# Side-chain swaps in a minibinder for an archaeal YbjN domain-containing protein

Target sequence: MSEKSGCMVKERIAFYLKLMNLNFEWSDEHNAFLVPYEISGHRHIVIISWSDTWIVIRTGILMKDEIPQGYREELYKKLLQANHDYYEFAYDMDAEGNIGFSEDIFVPALTFDVFWEEFNVIPIAVKYFWERIIPSLGEAKAPTKTDWIYI

Starting minibinder: GITVYDYYDEETGKFYIDVRIDDDDDDEPQYYRFVLDPDSDEQYVYLLDEDGEVLEKIPLSDILQ

Predicted structure:
Amino acid sequence: MSEKSGCMVKERIAFYLKLMNLNFEWSDEHNAFLVPYEISGHRHIVIISWSDTWIVIRTGILMKDEIPQGYREELYKKLLQANHDYYEFAYDMDAEGNIGFSEDIFVPALTFDVFWEEFNVIPIAVKYFWERIIPSLGEAKAPTKTDWIYI
Amino acid sequence: GITVYDYYDEETGKFYIDVRIDDDDDDEPQYYRFVLDPDSDEQYVYLLDEDGEVLEKIPLSDILQ
């Protein structure tokens, strides 16, 4: 049951994205779907990839060098507190210090309803980042974001 | 709204995604069945009537691009 429930992941995700009326592209380079999103005036790219066990839905928010100078420690604390305070929030950081957000789906549990729920946390968390977390950093200037793919 | 039901059918060996699309205004619901066959290179979506009879068979490639 579970092994067969997890088959055809690429085709199923493509169909789910179509049902959600989302624009998306397949990336041969990343072996993943790319879903552009604009949230709070900022362009983000959601990347969706998977192994045999886990589907990962992920977006980059700010590169390390884009974080307001002098506010990194305060920002990190607020991100950790947000992860504690809100169900399903999962801000994270890669090895280079770049900030993103990630959600996972256990492949055998994949359905449209599960995918829809996990995907839609992304825009909520990114909106919270820009509209609540960033303004709370005292007198920090609003950061300028570039487009990038968060692996 | 949209209602989606995903399931694997052990008798056919295929995965199914049944979709019902409703408008708020008394329009007739639309029914689709996405059929995924792990043993086939081609996958199809079926447009159905309310009785489950196939009105149209559409290759998945036509739907995705």
């Amino acid at each position: 049951m579970s092994e067969k429930s997890g088959c055809m992941v690429k085709e199923r995700i493509a169909f789910y994205l179509k049902l959600m009326n989302l624009n998306f592209e397949w990336s041969d380079e990343h072996n993943a779907f790319l879903v552009p999103y604009e949230i709070s005036g900022h362009r983000h790219i959601v990347i969706i990839s998977w192994s045999d066990t886990w589907i990962v839905i992920r977006t980059g928010i700010l590169m390390k060098d884009e974080i307001p100078q002098g506010y990194r420690e305060e920002l990190y604390k607020k991100l950790l507190q947000a992860n504690h305070d809100y169900y399903e929030f999962a801000y994270d950081m890669d090895a280079e210090g770049n900030i993103g957000f990630s959600e996972d789906i256990f492949v055998p549990a994949l359905t449209f309803d599960v995918f829809w729920e996990e995907f839609n946390v992304i825009p909520i968390a990114v909106k919270y980042f820009w509209e609540r977390i960033i303004p709370s950093l005292g007198e920090a200037k609003a950061p300028t974001k570039t487009d990038w793919i968060y692996i | 709204g949209i209602t989606v039901y995903d399931y694997y059918d052990e008798e056919t060996g295929k995965f199914y995604i049944d979709v019902r699309i409703d408008d708020d205004d008394d329009d007739e619901p639309q029914y689709y069945r996405f059929v995924l066959d792990p043993d086939s290179d081609e996958q199809y979506v079926y447009l159905l009537d309310e009785d489950g009879e196939v009105l149209e068979k559409i290759p998945l490639s036509d739907i995705l691009q």

All structures and outcomes here are computed predictions, and none has been confirmed by experiment.

## Around the target's Phe15 and Met8

Candidate 1 is F34M+V54T. The binder's Phe34, on its third strand, rests against the target's Phe15, while Val54 sits in a loop with no lasting target contact. What does this pair do?

Prediction: Affinity rises sharply, and this becomes the working design. Met34 reaches both Phe15 and Glu11 of the target, and the backbone of the binder's Ile63 gains a hydrogen bond to Lys18. A flexible chain may fit here better than a rigid ring, though Thr54, still away from the target, could also contribute.

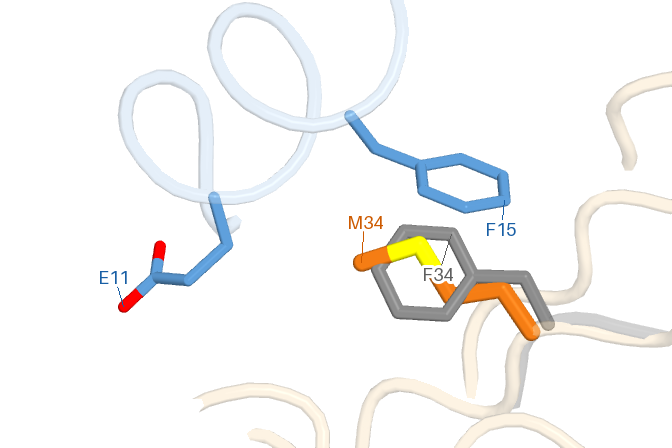
F34M beside the target's Glu11 and Phe15, with the old side chain gray, the new one orange and target residues blue. Throughout, dashed lines are the polar contacts of just the one model drawn; the text follows the consensus of the predictions, so the two can differ.

Candidate 2 is L36K+Q43M. The binder's Leu36, on the same strand, lies against the target's Met8 and Arg12, and its loop residue Gln43 touches Met8. How do a lysine and a methionine fare?

Prediction: Affinity falls steeply. Lys36 only grazes Met8, although Met43 meets both Met8 and Glu11. Trading hydrophobic packing for a positive charge near Arg12 is a plausible cause, but the swaps are not tested separately.

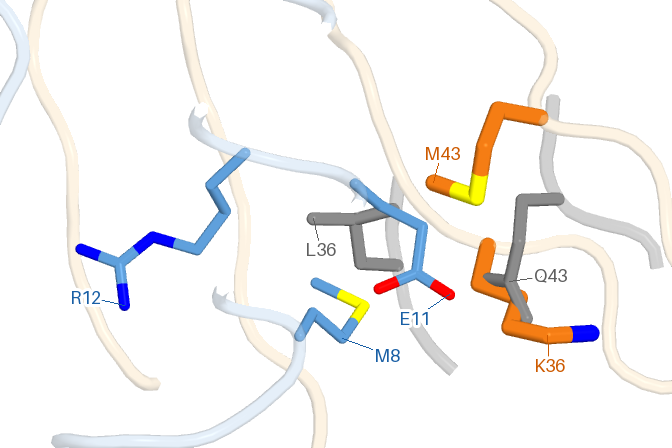
L36K+Q43M with the target's Met8, Glu11 and Arg12.

Candidate 3 is M34L. The binder's Met34 touches the target's Glu11 and Phe15. What follows from a shorter, branched chain?

Prediction: Affinity rises, and Leu34 joins the working design. It keeps the Phe15 contact and gives up Glu11. Leucine has fewer rotatable bonds to immobilize than methionine, so a snug fit on the ring may matter more than reach.

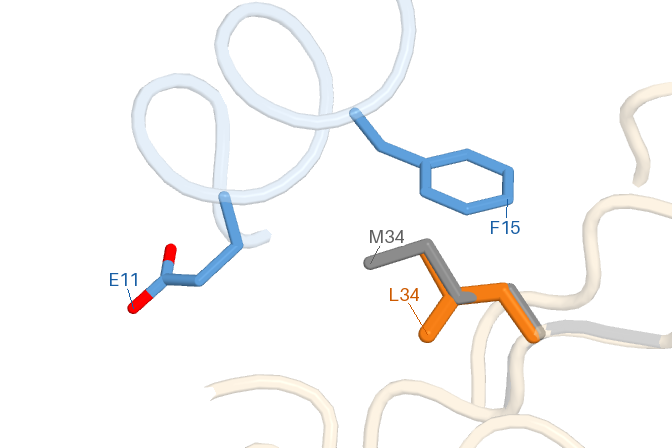
M34L with the target's Glu11 and Phe15.

## The first two strands and the binder's helix

Candidate 4 is V19A+E56Q. On the binder's second strand, Val19 contacts the target's Phe15 and Leu19. Glu56, on the fifth strand, has no steady partner on the target. What happens when one shrinks and the other loses its charge?

Prediction: There is a large fall in affinity. Ala19 retains Leu19 but no longer reaches Phe15, and Gln56 stays clear of the target. Thinner hydrophobic packing may contribute, but these contacts cannot show which swap is responsible.

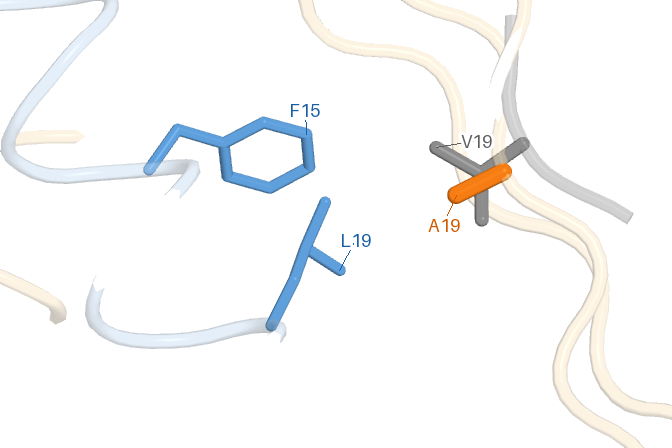
V19A with the target's Phe15 and Leu19.

Candidate 5 is D6R. Asp6, on the binder's first strand, hydrogen bonds to the target's Tyr16 and the backbone of Phe112, and lies against Tyr16 and Thr111. Can arginine take its place?

Prediction: Affinity falls a long way, and the binder has no reliably modelled position. Aspartate's short side chain accepts hydrogen bonds, whereas arginine's is long, positive and a donor. It probably cannot satisfy the same partners.

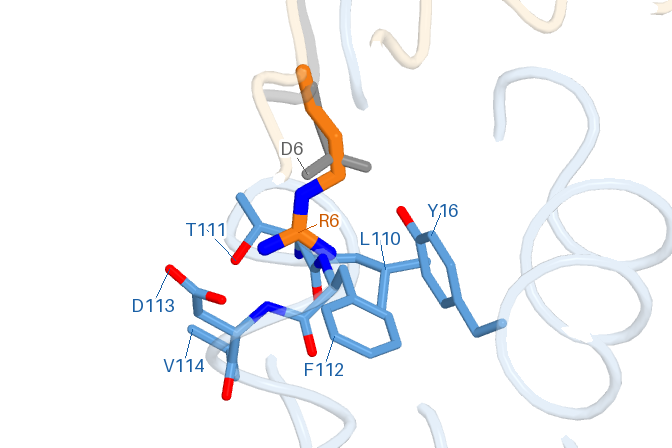
D6R laid onto the earlier design's pose, with the target's Tyr16 and Leu110 through Val114.

Candidate 6 is I17V+I63F. The binder's Ile17, on the second strand, touches the target's Phe15 and Tyr16. Ile63, in the binder's helix, hydrogen bonds to Lys18 through its backbone. What comes of shrinking one and enlarging the other?

Prediction: Affinity rises, and both swaps enter the working design. Val17 keeps both aromatic partners, Phe63 settles against the target's Phe15 and Lys18, and the binder's Val45 now meets Phe15 too. Fuller enclosure of that ring is a likely reason, though neither swap can be credited alone.

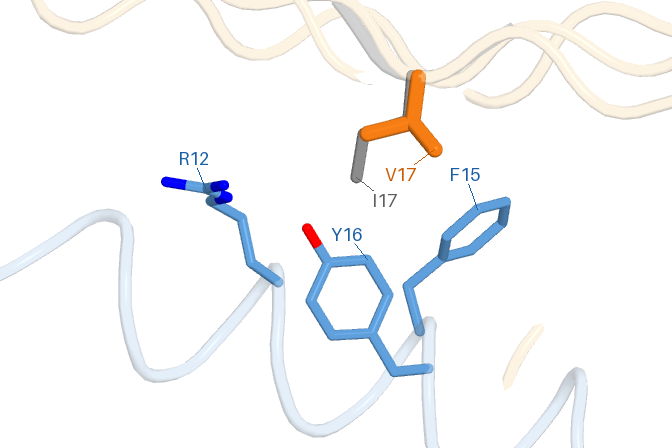
I17V with the target's Arg12, Phe15 and Tyr16.

Candidate 7 is V45A+L64F. Val45, on the binder's fourth strand, touches the target's Phe15, and Leu64, in the binder's helix, lies on Ala14 and Lys18. Does moving bulk from strand to helix matter?

Prediction: Affinity falls markedly. Phe64 adds a contact with the target's Phe15, but Ala45 loses its own. The binder's Val17 also parts from Tyr16, and Gln65 loses a backbone hydrogen bond to Lys18. A gap at 45, crowding at 64, or both may unsettle the packing.

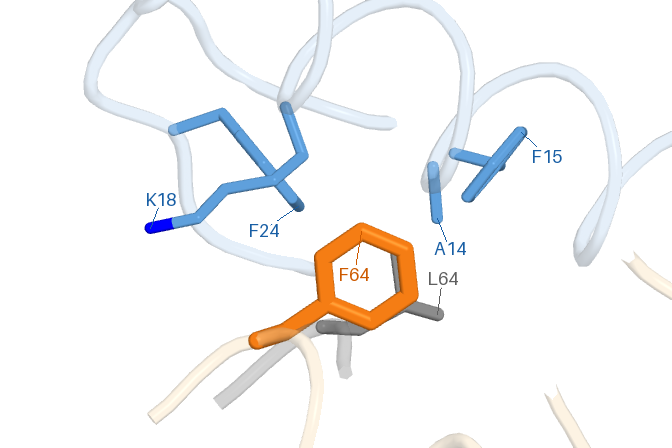
L64F with the target's Ala14, Phe15, Lys18 and Phe24.

## Near the target's Arg12, Tyr16 and Phe112

Candidate 8 is F15E+P38S. The binder's own Phe15, on the second strand, leans on the target's Arg12, and its loop residue Pro38 touches Lys4 and Met8. How do polar replacements compare?

Prediction: Affinity is essentially unchanged, so the working design stands. Glu15 forms a salt bridge with Arg12 and touches the target's Ser5, while Ser38 keeps only Met8. The new charge pair may simply offset the lost packing.

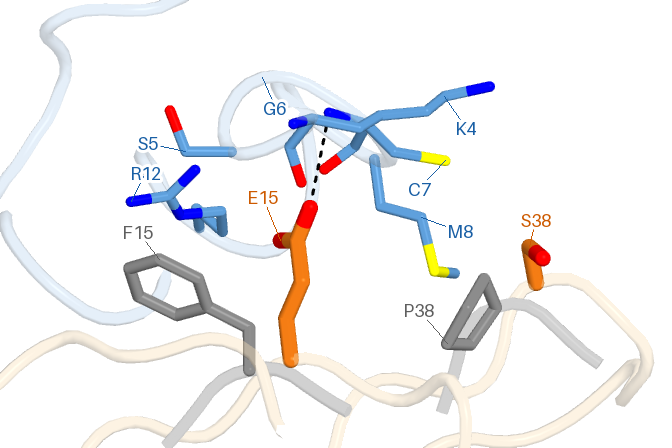
F15E+P38S with the target's Lys4 through Met8, and Arg12.

Candidate 9 is D6Q+L36W. The binder's Asp6 bonds to the target's Tyr16 and the Phe112 backbone, while Leu36 now contacts Met8, Glu11 and Arg12. What do two larger side chains bring?

Prediction: A steep fall in affinity comes with a shift in the binder's position. Gln6 keeps the Tyr16 bond but exchanges the Phe112 backbone for Arg12 and the Leu110 backbone. Trp36 touches Cys7 and Met8, and the binder's Val17 and Val19 both leave the target's Phe15. The new contacts seem to come at the expense of the central packing.

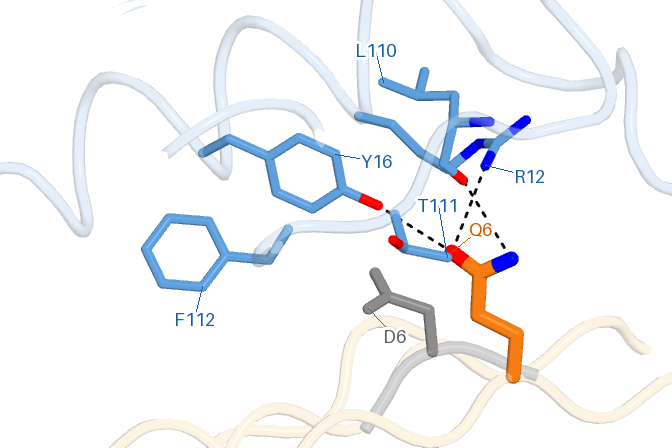
D6Q with the target's Arg12, Tyr16, Leu110, Thr111 and Phe112.

Candidate 10 is V19A+R33Q. The binder's Val19 still touches the target's Phe15 and Leu19, and Arg33, on the third strand, makes no persistent target contact. How does Ala19 fare in this company?

Prediction: Affinity holds about level, and neither swap is kept. Ala19 again touches only Leu19, and Gln33 finds no partner. Alanine is therefore not always costly here. Candidate 4 may have suffered from E56Q, or Phe63 may now make up for the lost packing on Phe15.

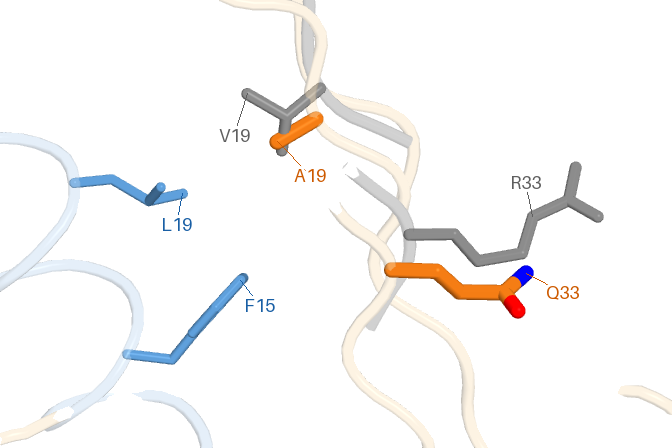
V19A+R33Q with the target's Phe15 and Leu19.

Candidate 11 is V4A+S61A. Val4, on the binder's first strand, rests on the target's Phe112, while Ser61, in the binder's helix, has no regular target contact. What do alanines do here?

Prediction: Affinity hardly moves, and the working design stays. Ala4 still reaches Phe112 and Ala61 remains off the interface, although the binder's Val17 loses touch with Tyr16. A methyl group appears to be enough at position 4.

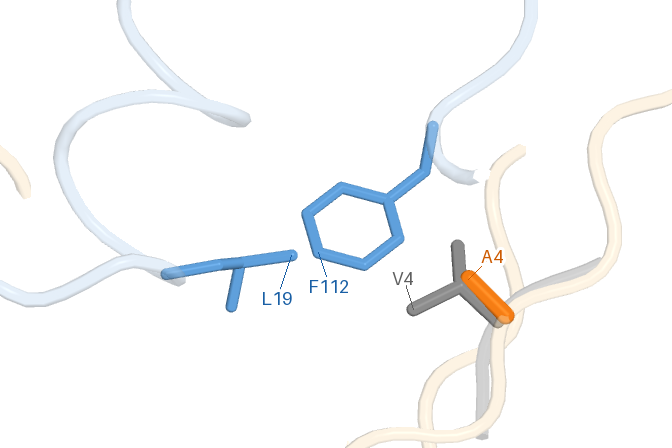
V4A with the target's Leu19 and Phe112.

Candidate 12 is D6Q+L36I. The binder's Asp6 links the target's Tyr16 and Phe112 backbone, and Leu36 covers Met8, Glu11 and Arg12. What is the result when glutamine is paired with isoleucine?

Prediction: Affinity falls, though less than with tryptophan. Ile36 keeps Met8 and Arg12. Gln6 again bonds to Arg12, Tyr16 and the Leu110 backbone, and the binder's Val17 and Val19 again lose the target's Phe15. This repeated pattern suggests that the longer side chain at 6 displaces the strands.

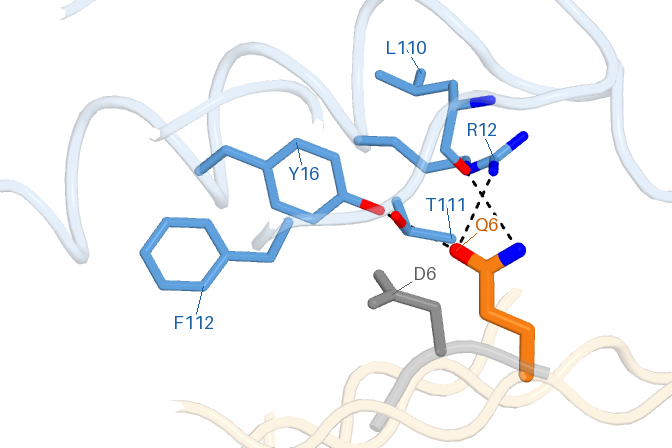
D6Q with the target's Arg12, Tyr16 and Leu110 through Phe112.

Candidate 13 is D6G+D39Y. Asp6 supplies the binder's hydrogen bonds to the target's Tyr16 and Phe112 backbone, and Asp39, in a binder loop, forms a salt bridge with Lys4. What if both aspartates are replaced?

Prediction: Affinity falls heavily, and no dependable binding arrangement emerges. Glycine has no side chain to make those bonds, and tyrosine has no charge to pair with Lys4. The other swaps at 6 make losing Asp6 the main suspect, leaving the role of Asp39 uncertain.

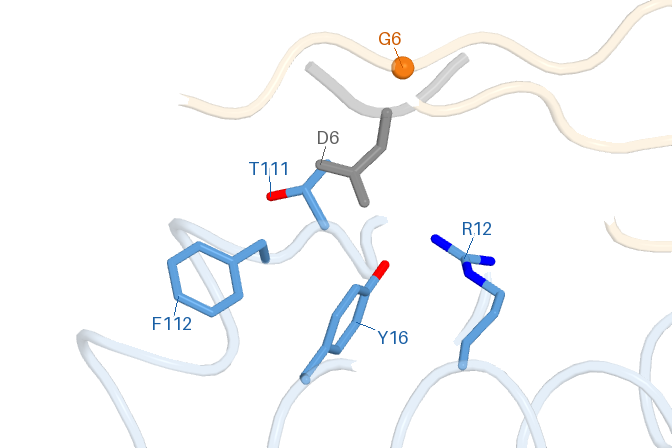
D6G laid onto the earlier design's pose, with the target's Arg12, Tyr16, Thr111 and Phe112.

## Along the target's Glu11, Ala14 and Lys18

Candidate 14 is L60R. Leu60, in the binder's helix, lies against the target's Glu11. What does a positive charge do beside this acidic residue?

Prediction: Affinity falls sharply. Arg60 touches Glu11 without forming a salt bridge, and the binder's Val45 loses the target's Phe15. The position probably belongs to the hydrophobic cluster, where an unpaired charge is costly.

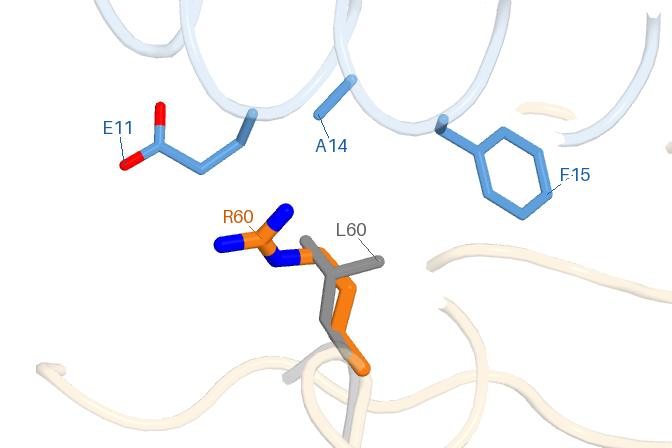
L60R with the target's Glu11, Ala14 and Phe15.

Candidate 15 is L64V. The binder's Leu64 sits against the target's Ala14 and Lys18. Does a smaller hydrophobic residue make a difference?

Prediction: Affinity stays about the same, so Leu64 remains. Val64 keeps both contacts, and the binder's Leu60 now also reaches the target's Phe15. Valine seems large enough to cover this patch.

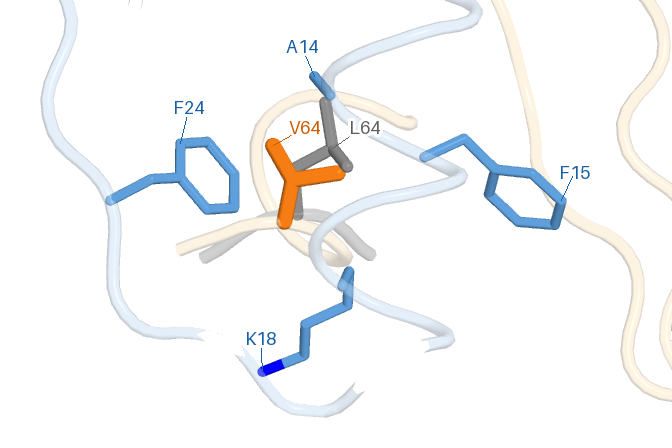
L64V with the target's Ala14, Phe15, Lys18 and Phe24.

Candidate 16 is L60F. The binder's Leu60 contacts the target's Glu11. How does an aromatic ring compare?

Prediction: Affinity shows no clear change, and the swap is not adopted. Phe60 keeps Glu11 and adds the target's Phe15. Set beside the arginine result, this suggests that hydrophobic character matters more here than exact shape.

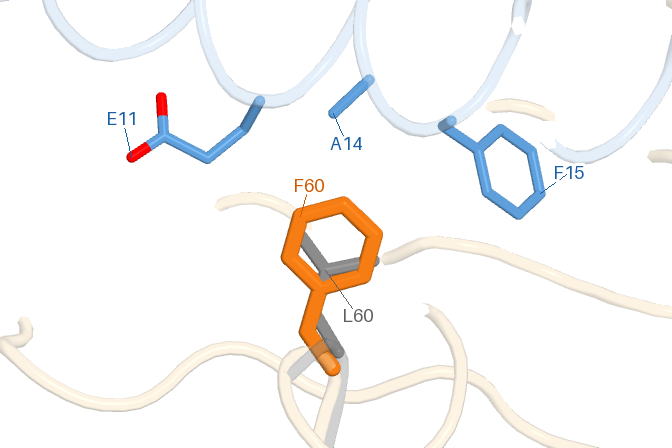
L60F with the target's Glu11, Ala14 and Phe15.

## What this target wants from a binder

The best design overall is candidate 6, which differs from the start by I17V+F34L+V54T+I63F. Its interface is confidently modelled, and its predicted affinity is far higher than the starting design's.

Final sequence: GITVYDYYDEETGKFYVDVRIDDDDDDEPQYYRLVLDPDSDEQYVYLLDEDGETLEKIPLSDFLQ

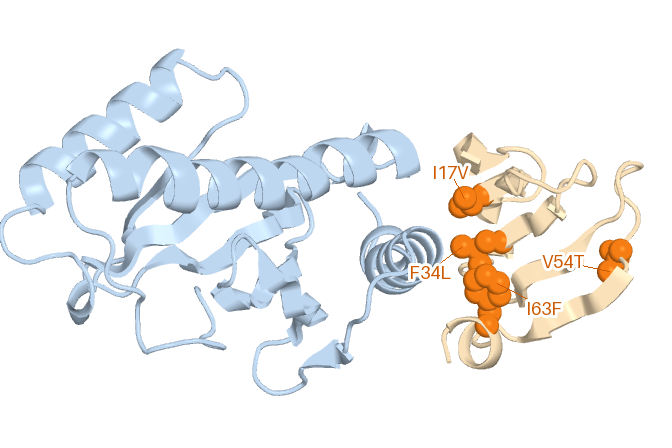
The whole final complex, with the target pale blue, the binder pale orange and side chains that differ from the start shown as orange spheres.

The predictions favor a close hydrophobic fit around the target's Phe15, supplied by the binder's Val17, Val19, Leu34, Val45 and Phe63. Leucine outperforms methionine at 34. Position 60 accepts leucine or phenylalanine, and position 64 leucine or valine.

They also favor aspartate at binder position 6, bonding to the target's Tyr16 and Phe112 backbone, since every candidate that replaces it loses predicted affinity. Leucine is the safest choice at 36, over Met8 and Arg12, although its alternatives appear only in paired swaps. Binder positions 4, 15 and 38 look more forgiving, and alanine is tolerated at 19 in one of its two settings.

The changes to avoid are a positive charge at 6 or 60, and probably at 36, and swaps that gain outlying contacts while pulling the binder away from the target's Phe15.